# Fitting a helical minibinder to a Lactobacillus SLAP domain

The site posed a familiar chemical problem. Its strands and loops mixed greasy valine, isoleucine and phenylalanine side chains with lysine, arginine and glutamate, so a binder had to cover nonpolar surface without stranding the charges beside it. The target was a SLAP domain-containing protein from Lactobacillus, possibly just one domain of it, and the binder was a 77-residue, three-helix miniprotein.

Target sequence: MLDNAKVYRIKGGRFYRIGKNRFVKVGNVEKFTIQINMHATIAGRKNRKVHVSNSNGKHINKYVIAGHNYRFDRKKVIKGEVYYRIANKDQWIKENKLIFK

Starting binder: SAFQDYFAQFIVALQQFKEAYNKGDKEGAAKALKDILFLYGQMKKQPGLSKKEKKQLYNARLAVKIVRDAFVDNFLQ

The predicted pose of the binder on its target:
């Protein structure tokens, strides 16, 4: 609940005051990310290579292995999909390619 | 527009959730989540959304899923 809050326009950006000397930039949802600590198995035929994406959802020349389990430390929305980041690596995988236990 | 005003508040509520979530503040996170759900509901009700606004609403729905799942996983399990 954002009582008495105002949108401020500063240097080409819009900001919303949320406390004493605290501001958030009003932007798109695709910049919102949250920290997690989850493990999941890569879906697909065992031992098949599954390419990972960069932080913009574009495939890069790196992969993970279907049937193997990995740790994920962040998730966010990229181009209408939920992506998970492999722990401590800028390597992202769509949620629908993960099996959570 | 009403949609854009709700969307701005929705973005702020997401940041408030993240802040409480990162501190382990279940009560603060729950309050922010309630605001997020309310604001999403209001955005969804708005008529005459532009193509851009429809995309913003779709992405907002996914953000709701992200924060709701995070709340359950971190505080309720």
């Amino acid at each position: 609940m954002l009582d008495n809050a105002k949108v401020y326009r500063i240097k080409g950006g819009r900001f919303y005051r949320i406390g004493k000397n605290r501001f958030v930039k009003v932007g798109n949802v695709e910049k919102f990310t949250i920290q997690i600590n989850m493990h999941a198995t890569i879906a697909g035929r065992k031992n098949r290579k599954v390419h990972v994406s960069n932080s913009n959802g574009k495939h890069i020349n790196k992969y993970v292995i279907a049937g193997h389990n990995y740790r994920f430390d962040r998730k966010k929305v990229i181009k209408g999909e939920v992506y998970y980041r492999i722990a401590n690596k800028d390597q992202w995988i769509k949620e629908n390619k993960l099996i959570f236990k | 527009s009403a949609f854009q005003d709700y969307f701005a508040q929705f973005i702020v509520a997401l940041q408030q959730f993240k802040e409480a979530y990162n501190k382990g503040d279940k009560e603060g996170a729950a309050k922010a989540l309630k605001d997020i759900l309310f604001l999403y509901g209001q955005m969804k009700k708005q008529p005459g959304l532009s193509k851009k606004e429809k995309k913003q609403l779709y992405n907002a729905r996914l953000a709701v899923k992200i924060v709701r799942d995070a709340f359950v996983d971190n505080f309720l399990q």

Every structure, and the effect of every edit, was computed rather than measured. Each design was built from and compared with the best one so far, called the reference. Edits always refer to the binder.

## 1. D35E and D69N

Given D35E and D69N, the binder was predicted to bind worse. On helix 2, D35 had hydrogen-bonded to the backbone of target M1; the longer glutamate kept the contact but lost the bond. On helix 3, asparagine removed a negative charge near target E95, yet only grazed target K75. Either edit could have been responsible, and the starting design remained the reference.

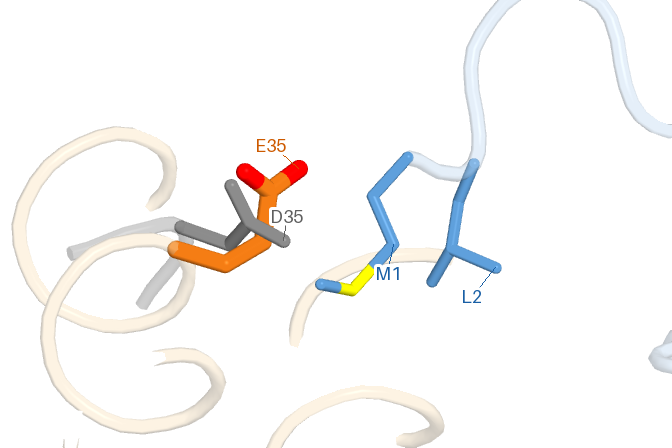
D35E beside target M1 and L2, with the old side chain gray, the new one orange and target residues blue. In every panel, a dashed line is a polar contact in that particular model; only those that persist from model to model count as bonds in the text.

## 2. A63H, I66S and D73N

With A63H, I66S and D73N applied, predicted binding was sharply reduced. All three lay on helix 3, where I66 had rested against target K75, K76 and V82. Serine offers little nonpolar surface, and histidine may have crowded the space near target V29 and V77. The modelled complex was too uncertain to test either idea, and the edits were dropped.

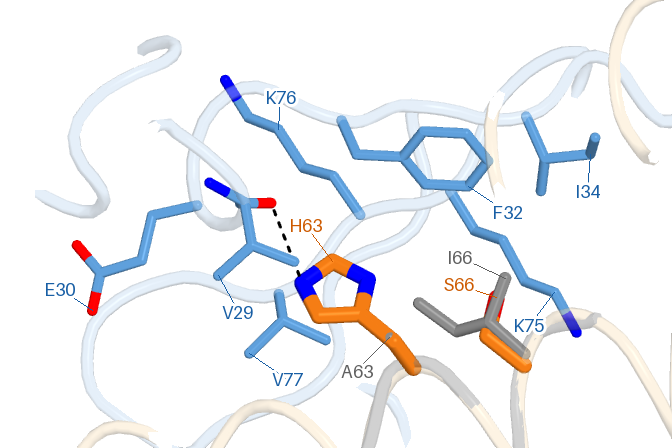
I66S and A63H near target V29, F32, I34 and K75 to V77.

## 3. Q16W, F38E and A70V

With Q16W, F38E and A70V, the binder appeared in the prediction to bind more tightly. On helix 1, tryptophan settled against target L2, which glutamine had only brushed. On helix 3, valine made a firm contact with target I34, which alanine had hardly reached. E38, on helix 2, just skimmed target M1. Added nonpolar contact was a plausible explanation, though no edit was tested alone. This became the reference.

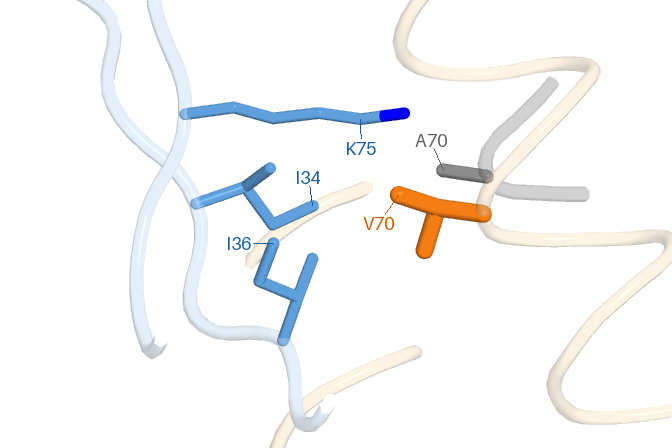
A70V with target I34, I36 and K75.

## 4. F17H and L39E

Next came F17H and L39E, which produced a much looser predicted binder than the reference. Phenylalanine on helix 1 had lain against target I34, and the smaller, more polar histidine scarcely reached it. Glutamate lost L39's faint contact with target M1 and may also have unsettled the binder's fold. Neither was kept.

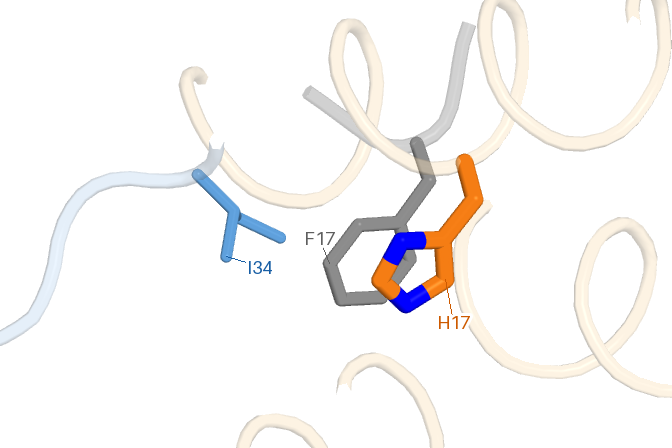
F17H beside target I34.

## 5. A60F

The A60F variant roughly kept its predicted affinity. The new ring on helix 3 reached target V29, but binder F7 and N59 lost their contacts with that same valine. One contact had apparently been traded for others, and the reference stood.

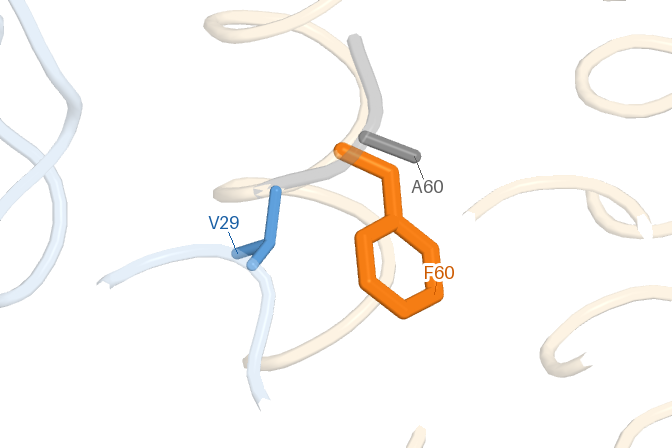
A60F beside target V29.

## 6. A60L and L62F

The bottom line on A60L and L62F was little change in predicted binding. Leucine also reached target V29, again with F7 and N59 losing touch with it. Farther along helix 3, F62 covered target V77, G80 and V82 much as leucine had, but missed E81. Extra bulk seemed to offer no net benefit, so the reference stayed.

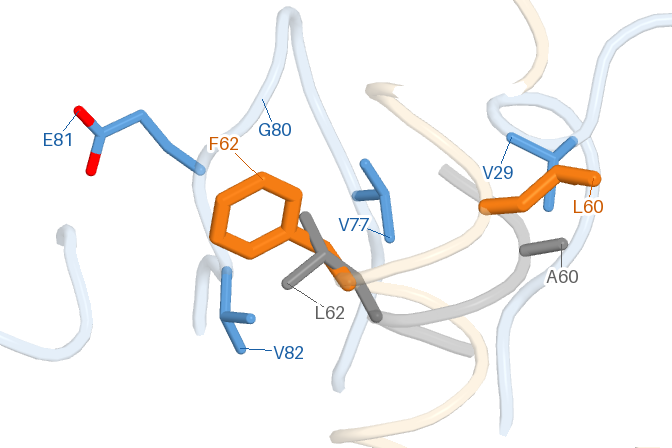
L62F and A60L with target V29, V77 and G80 to V82.

## 7. F7W, A8R and I11V

Given F7W, A8R and I11V together on helix 1, the binder was expected to bind far worse. I11 had nestled against target V26, N28 and V29, whereas the shorter valine only skimmed that region. W7 still met target V29, and R8 contacted target Y16 in place of V26. Binder N59 also lost its hold on target V29, V77 and G80, suggesting a disturbance beyond the edited helix. The set was discarded.

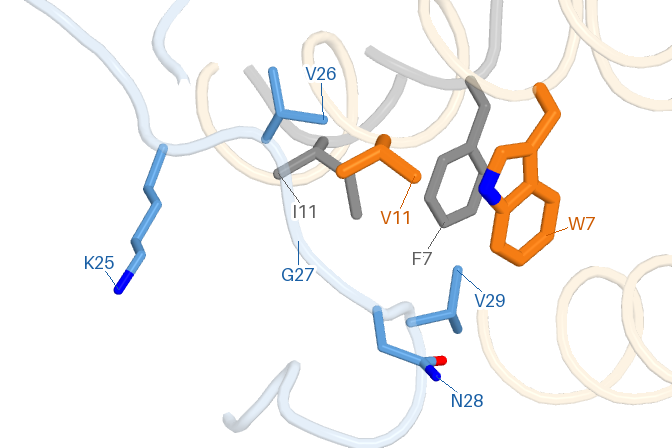
I11V and F7W along target K25 to V29.

## 8. L14H, Q15E and D69W

With L14H, Q15E and D69W applied, computed binding fell steeply. On helix 1, L14 had leaned on target F32 and Q15 had grazed it, so the edits brought polarity and charge to an aromatic surface. Tryptophan added considerable bulk to helix 3. No reliable arrangement emerged to separate these effects, and the reference was unchanged.

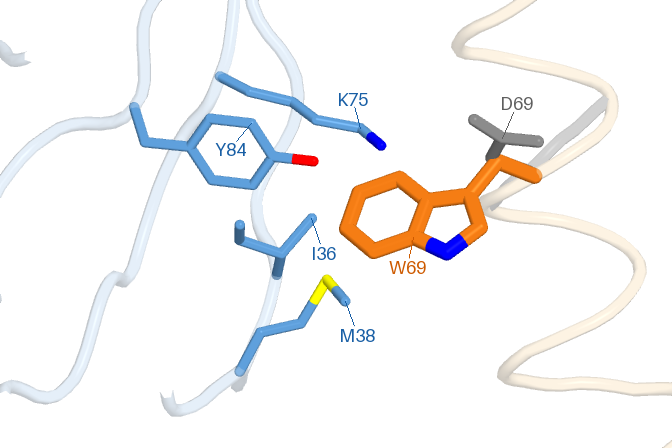
D69W, laid onto the earlier design's pose, near target I36, M38, K75 and Y84.

## 9. Q4D, E38Y and V70L

With Q4D, E38Y and V70L, the modelled binder appeared to bind less tightly. Position 4 still only brushed target R14, and Y38 found no lasting partner. Leucine at 70 reached target I36 as well as I34, but binder K65 lost its salt bridge with target E95 and I11 left target V26. The larger side chain may have shifted the fit. These edits were set aside.

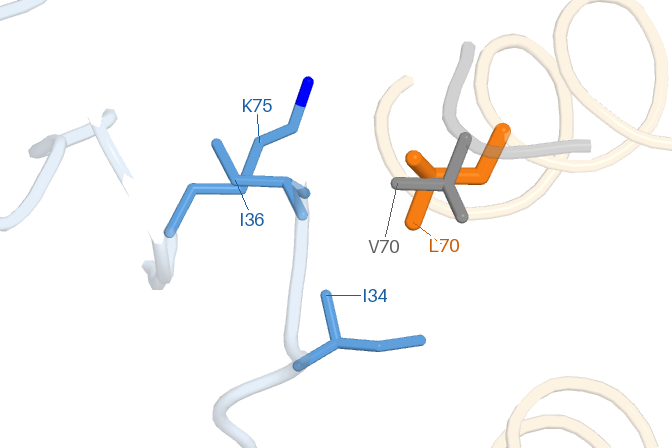
V70L with target I34, I36 and K75.

## 10. Q9K

Q9K, evaluated alone, gave a looser predicted binder than the reference. On helix 1, lysine kept glutamine's contacts with target L2 and Y16 but lost A5, while binder I11 slipped from target V26. A charge may have suited this largely nonpolar spot poorly, although contacts were also gained elsewhere. Glutamine stayed.

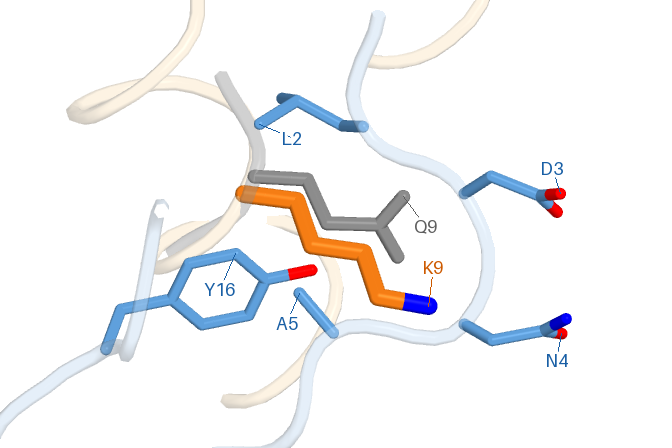
Q9K with target L2 to A5 and Y16.

## 11. A8F and Y21L

The variant with A8F and Y21L lost much of its predicted affinity. Near the start of helix 1, A8 had sat close against target V26, perhaps leaving no room for a ring. At the far end, Y21 had covered target I34 and hydrogen-bonded to the backbone of Q35, which a leucine side chain cannot do. The complex could not be placed with confidence, so both explanations remained conjecture, and neither edit survived.

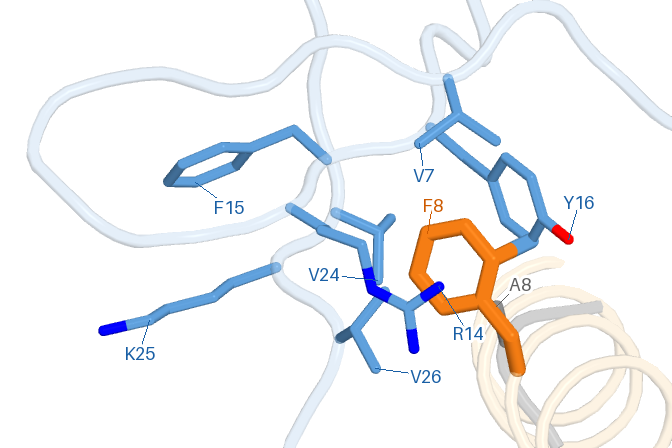
A8F near target V7, R14 to Y16 and V24 to V26.

## 12. D35E

The bottom line on D35E alone was essentially unaffected binding in the prediction. The hydrogen bond to target M1 disappeared, so it was apparently dispensable. That made D69N the likelier culprit in design 1, although the background had since changed. The reference kept its aspartate.

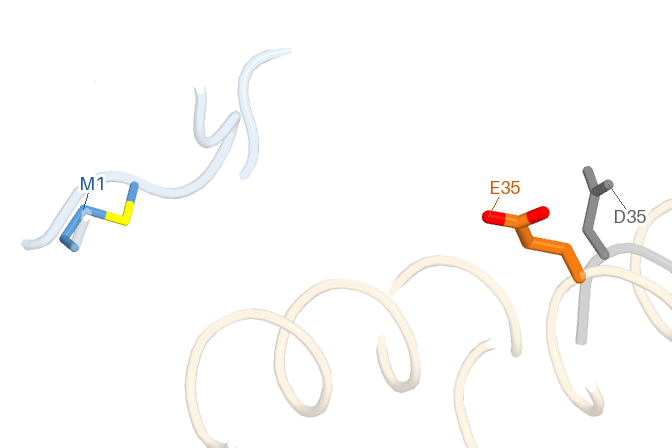
D35E beside target M1.

## 13. L39V and V70L

Given L39V and V70L, the binder was predicted to bind far worse. Valine lost the light contact with target M1. As in design 9, L70 reached target I34 and I36 while binder I11 left target V26. The repetition cast suspicion on leucine at 70, but shortening L39 could also have weakened the helical bundle. Both were rejected.

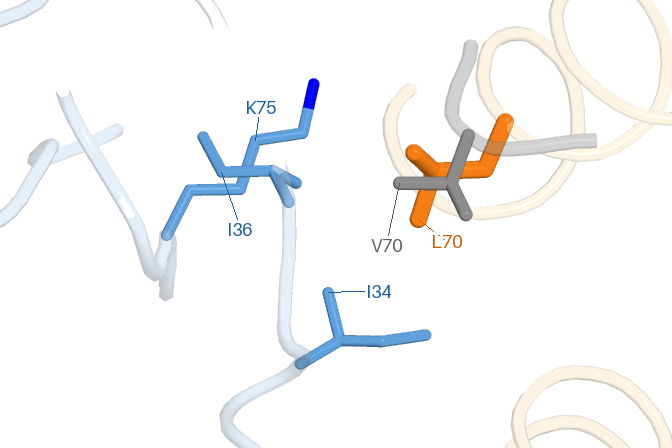
V70L among target I34, I36 and K75.

## 14. K18E

With K18E applied, predicted binding was enhanced. Lysine on helix 1 had touched target F32 and hydrogen-bonded to the backbone of T33; glutamate lay against I34 instead. Binder Q4 also gained a backbone hydrogen bond to target R14. The charge reversal probably suited nearby target R74, although no salt bridge was recognized at this stage. This became the reference.

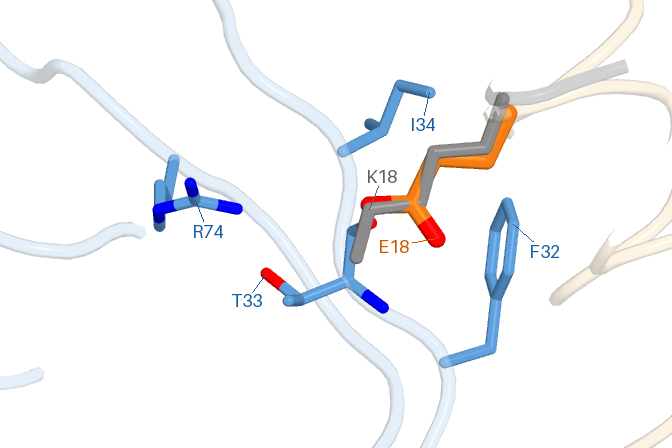
K18E with target F32, T33, I34 and R74.

## 15. F7W

With F7W alone, the binder appeared by computation to bind less tightly. Either ring met target V29, but with tryptophan, binder Q4 lost its bond to target R14, E18 moved from target I34 to F32, and I66 moved from target V82 to I34. The larger ring seemed to nudge the whole interface. Phenylalanine was retained.

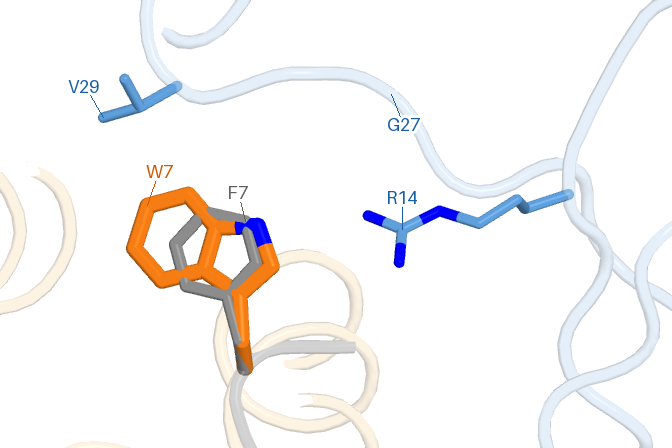
F7W with target R14, G27 and V29.

## 16. L62K and K65R

The pair L62K and K65R yielded a tighter predicted binder than the reference. Leucine had spread across target V77, G80, E81 and V82. Lysine kept V77 and added a hydrogen bond to the backbone of G80, as suits a greasy stem with a polar tip. Arginine preserved the salt bridge with target E95. The edits were not separated, and both entered the new reference.

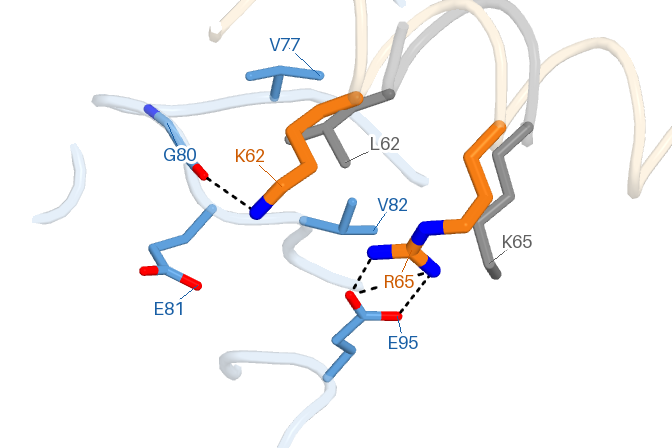
L62K and K65R with target V77, G80 to V82 and E95.

## 17. F7A, F10I and E38I

The variant with F7A, F10I and E38I lost predicted affinity. On helix 1, F7 had pressed against target V29 and F10 had brushed it; neither replacement kept a lasting contact. I38 likewise lost touch with target M1. Uncovering V29 was a likely cost, and the edits were dropped.

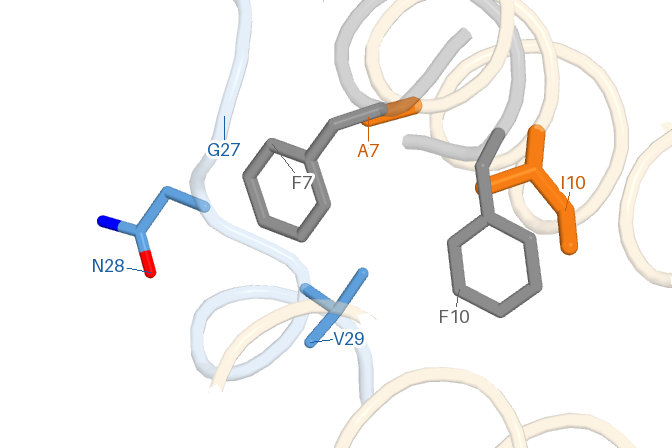
F7A and F10I near target G27, N28 and V29.

## 18. I11T, L14M and D69E

The bottom line on I11T, L14M and D69E was much poorer predicted binding. Threonine traded target V26 and V29 for G27 and F32, while methionine stayed on F32. Binder F17 lost target I34, and V67 lost target F32. E69 formed a salt bridge with target K75, but this apparently could not offset the disrupted nonpolar contacts. The reference held.

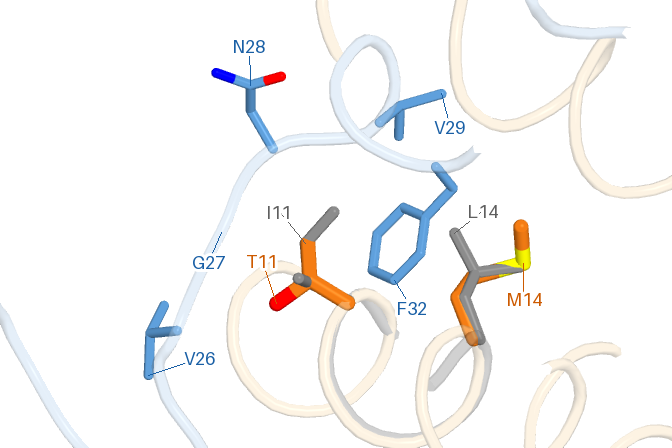
I11T and L14M with target V26 to V29 and F32.

## What the target wanted

Design 16 was the best overall, carrying Q16W, K18E, F38E, L62K, K65R and A70V. Its modelled interface was confident, and its predicted binding was far better than at the start.

Final binder: SAFQDYFAQFIVALQWFEEAYNKGDKEGAAKALKDILELYGQMKKQPGLSKKEKKQLYNARKAVRIVRDVFVDNFLQ

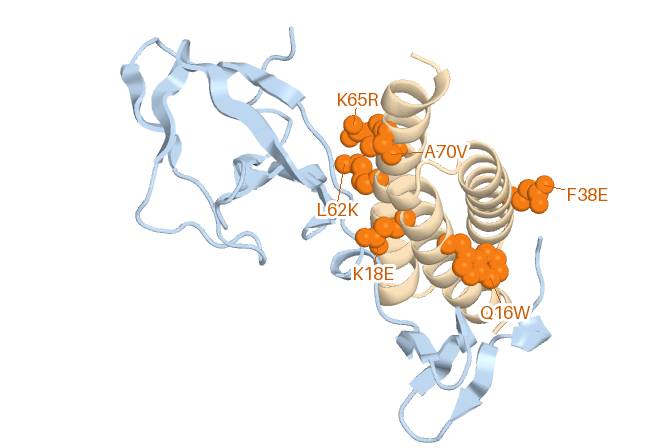
The final complex, with the target pale blue, the binder pale orange and side chains that differ from the start as orange spheres.

The predictions favored well-fitted nonpolar side chains on helices 1 and 3. Binder F7 and I11 covered target V29, L14 and V67 covered F32, and F17, Y21 and V70 surrounded I34. Binder I66 lay against target K75, K76 and V82, while V12 and W16 finished against target Y16.

Around these, the predictions favored polar groups with specific partners. Binder Y21 hydrogen-bonded to the backbone of target Q35, and N59 and K62 to that of G80. An acid suited position 18, which in the final model formed a salt bridge with target R74, and a base at 65 paired with target E95.

They disfavored tryptophan at 7 and lysine at 9, and found no gain from bulk at 60. Less certainly, because those edits came in groups, they argued against enlarging A8 or V70, replacing L39, and making I11, L14, F17 or I66 smaller or more polar.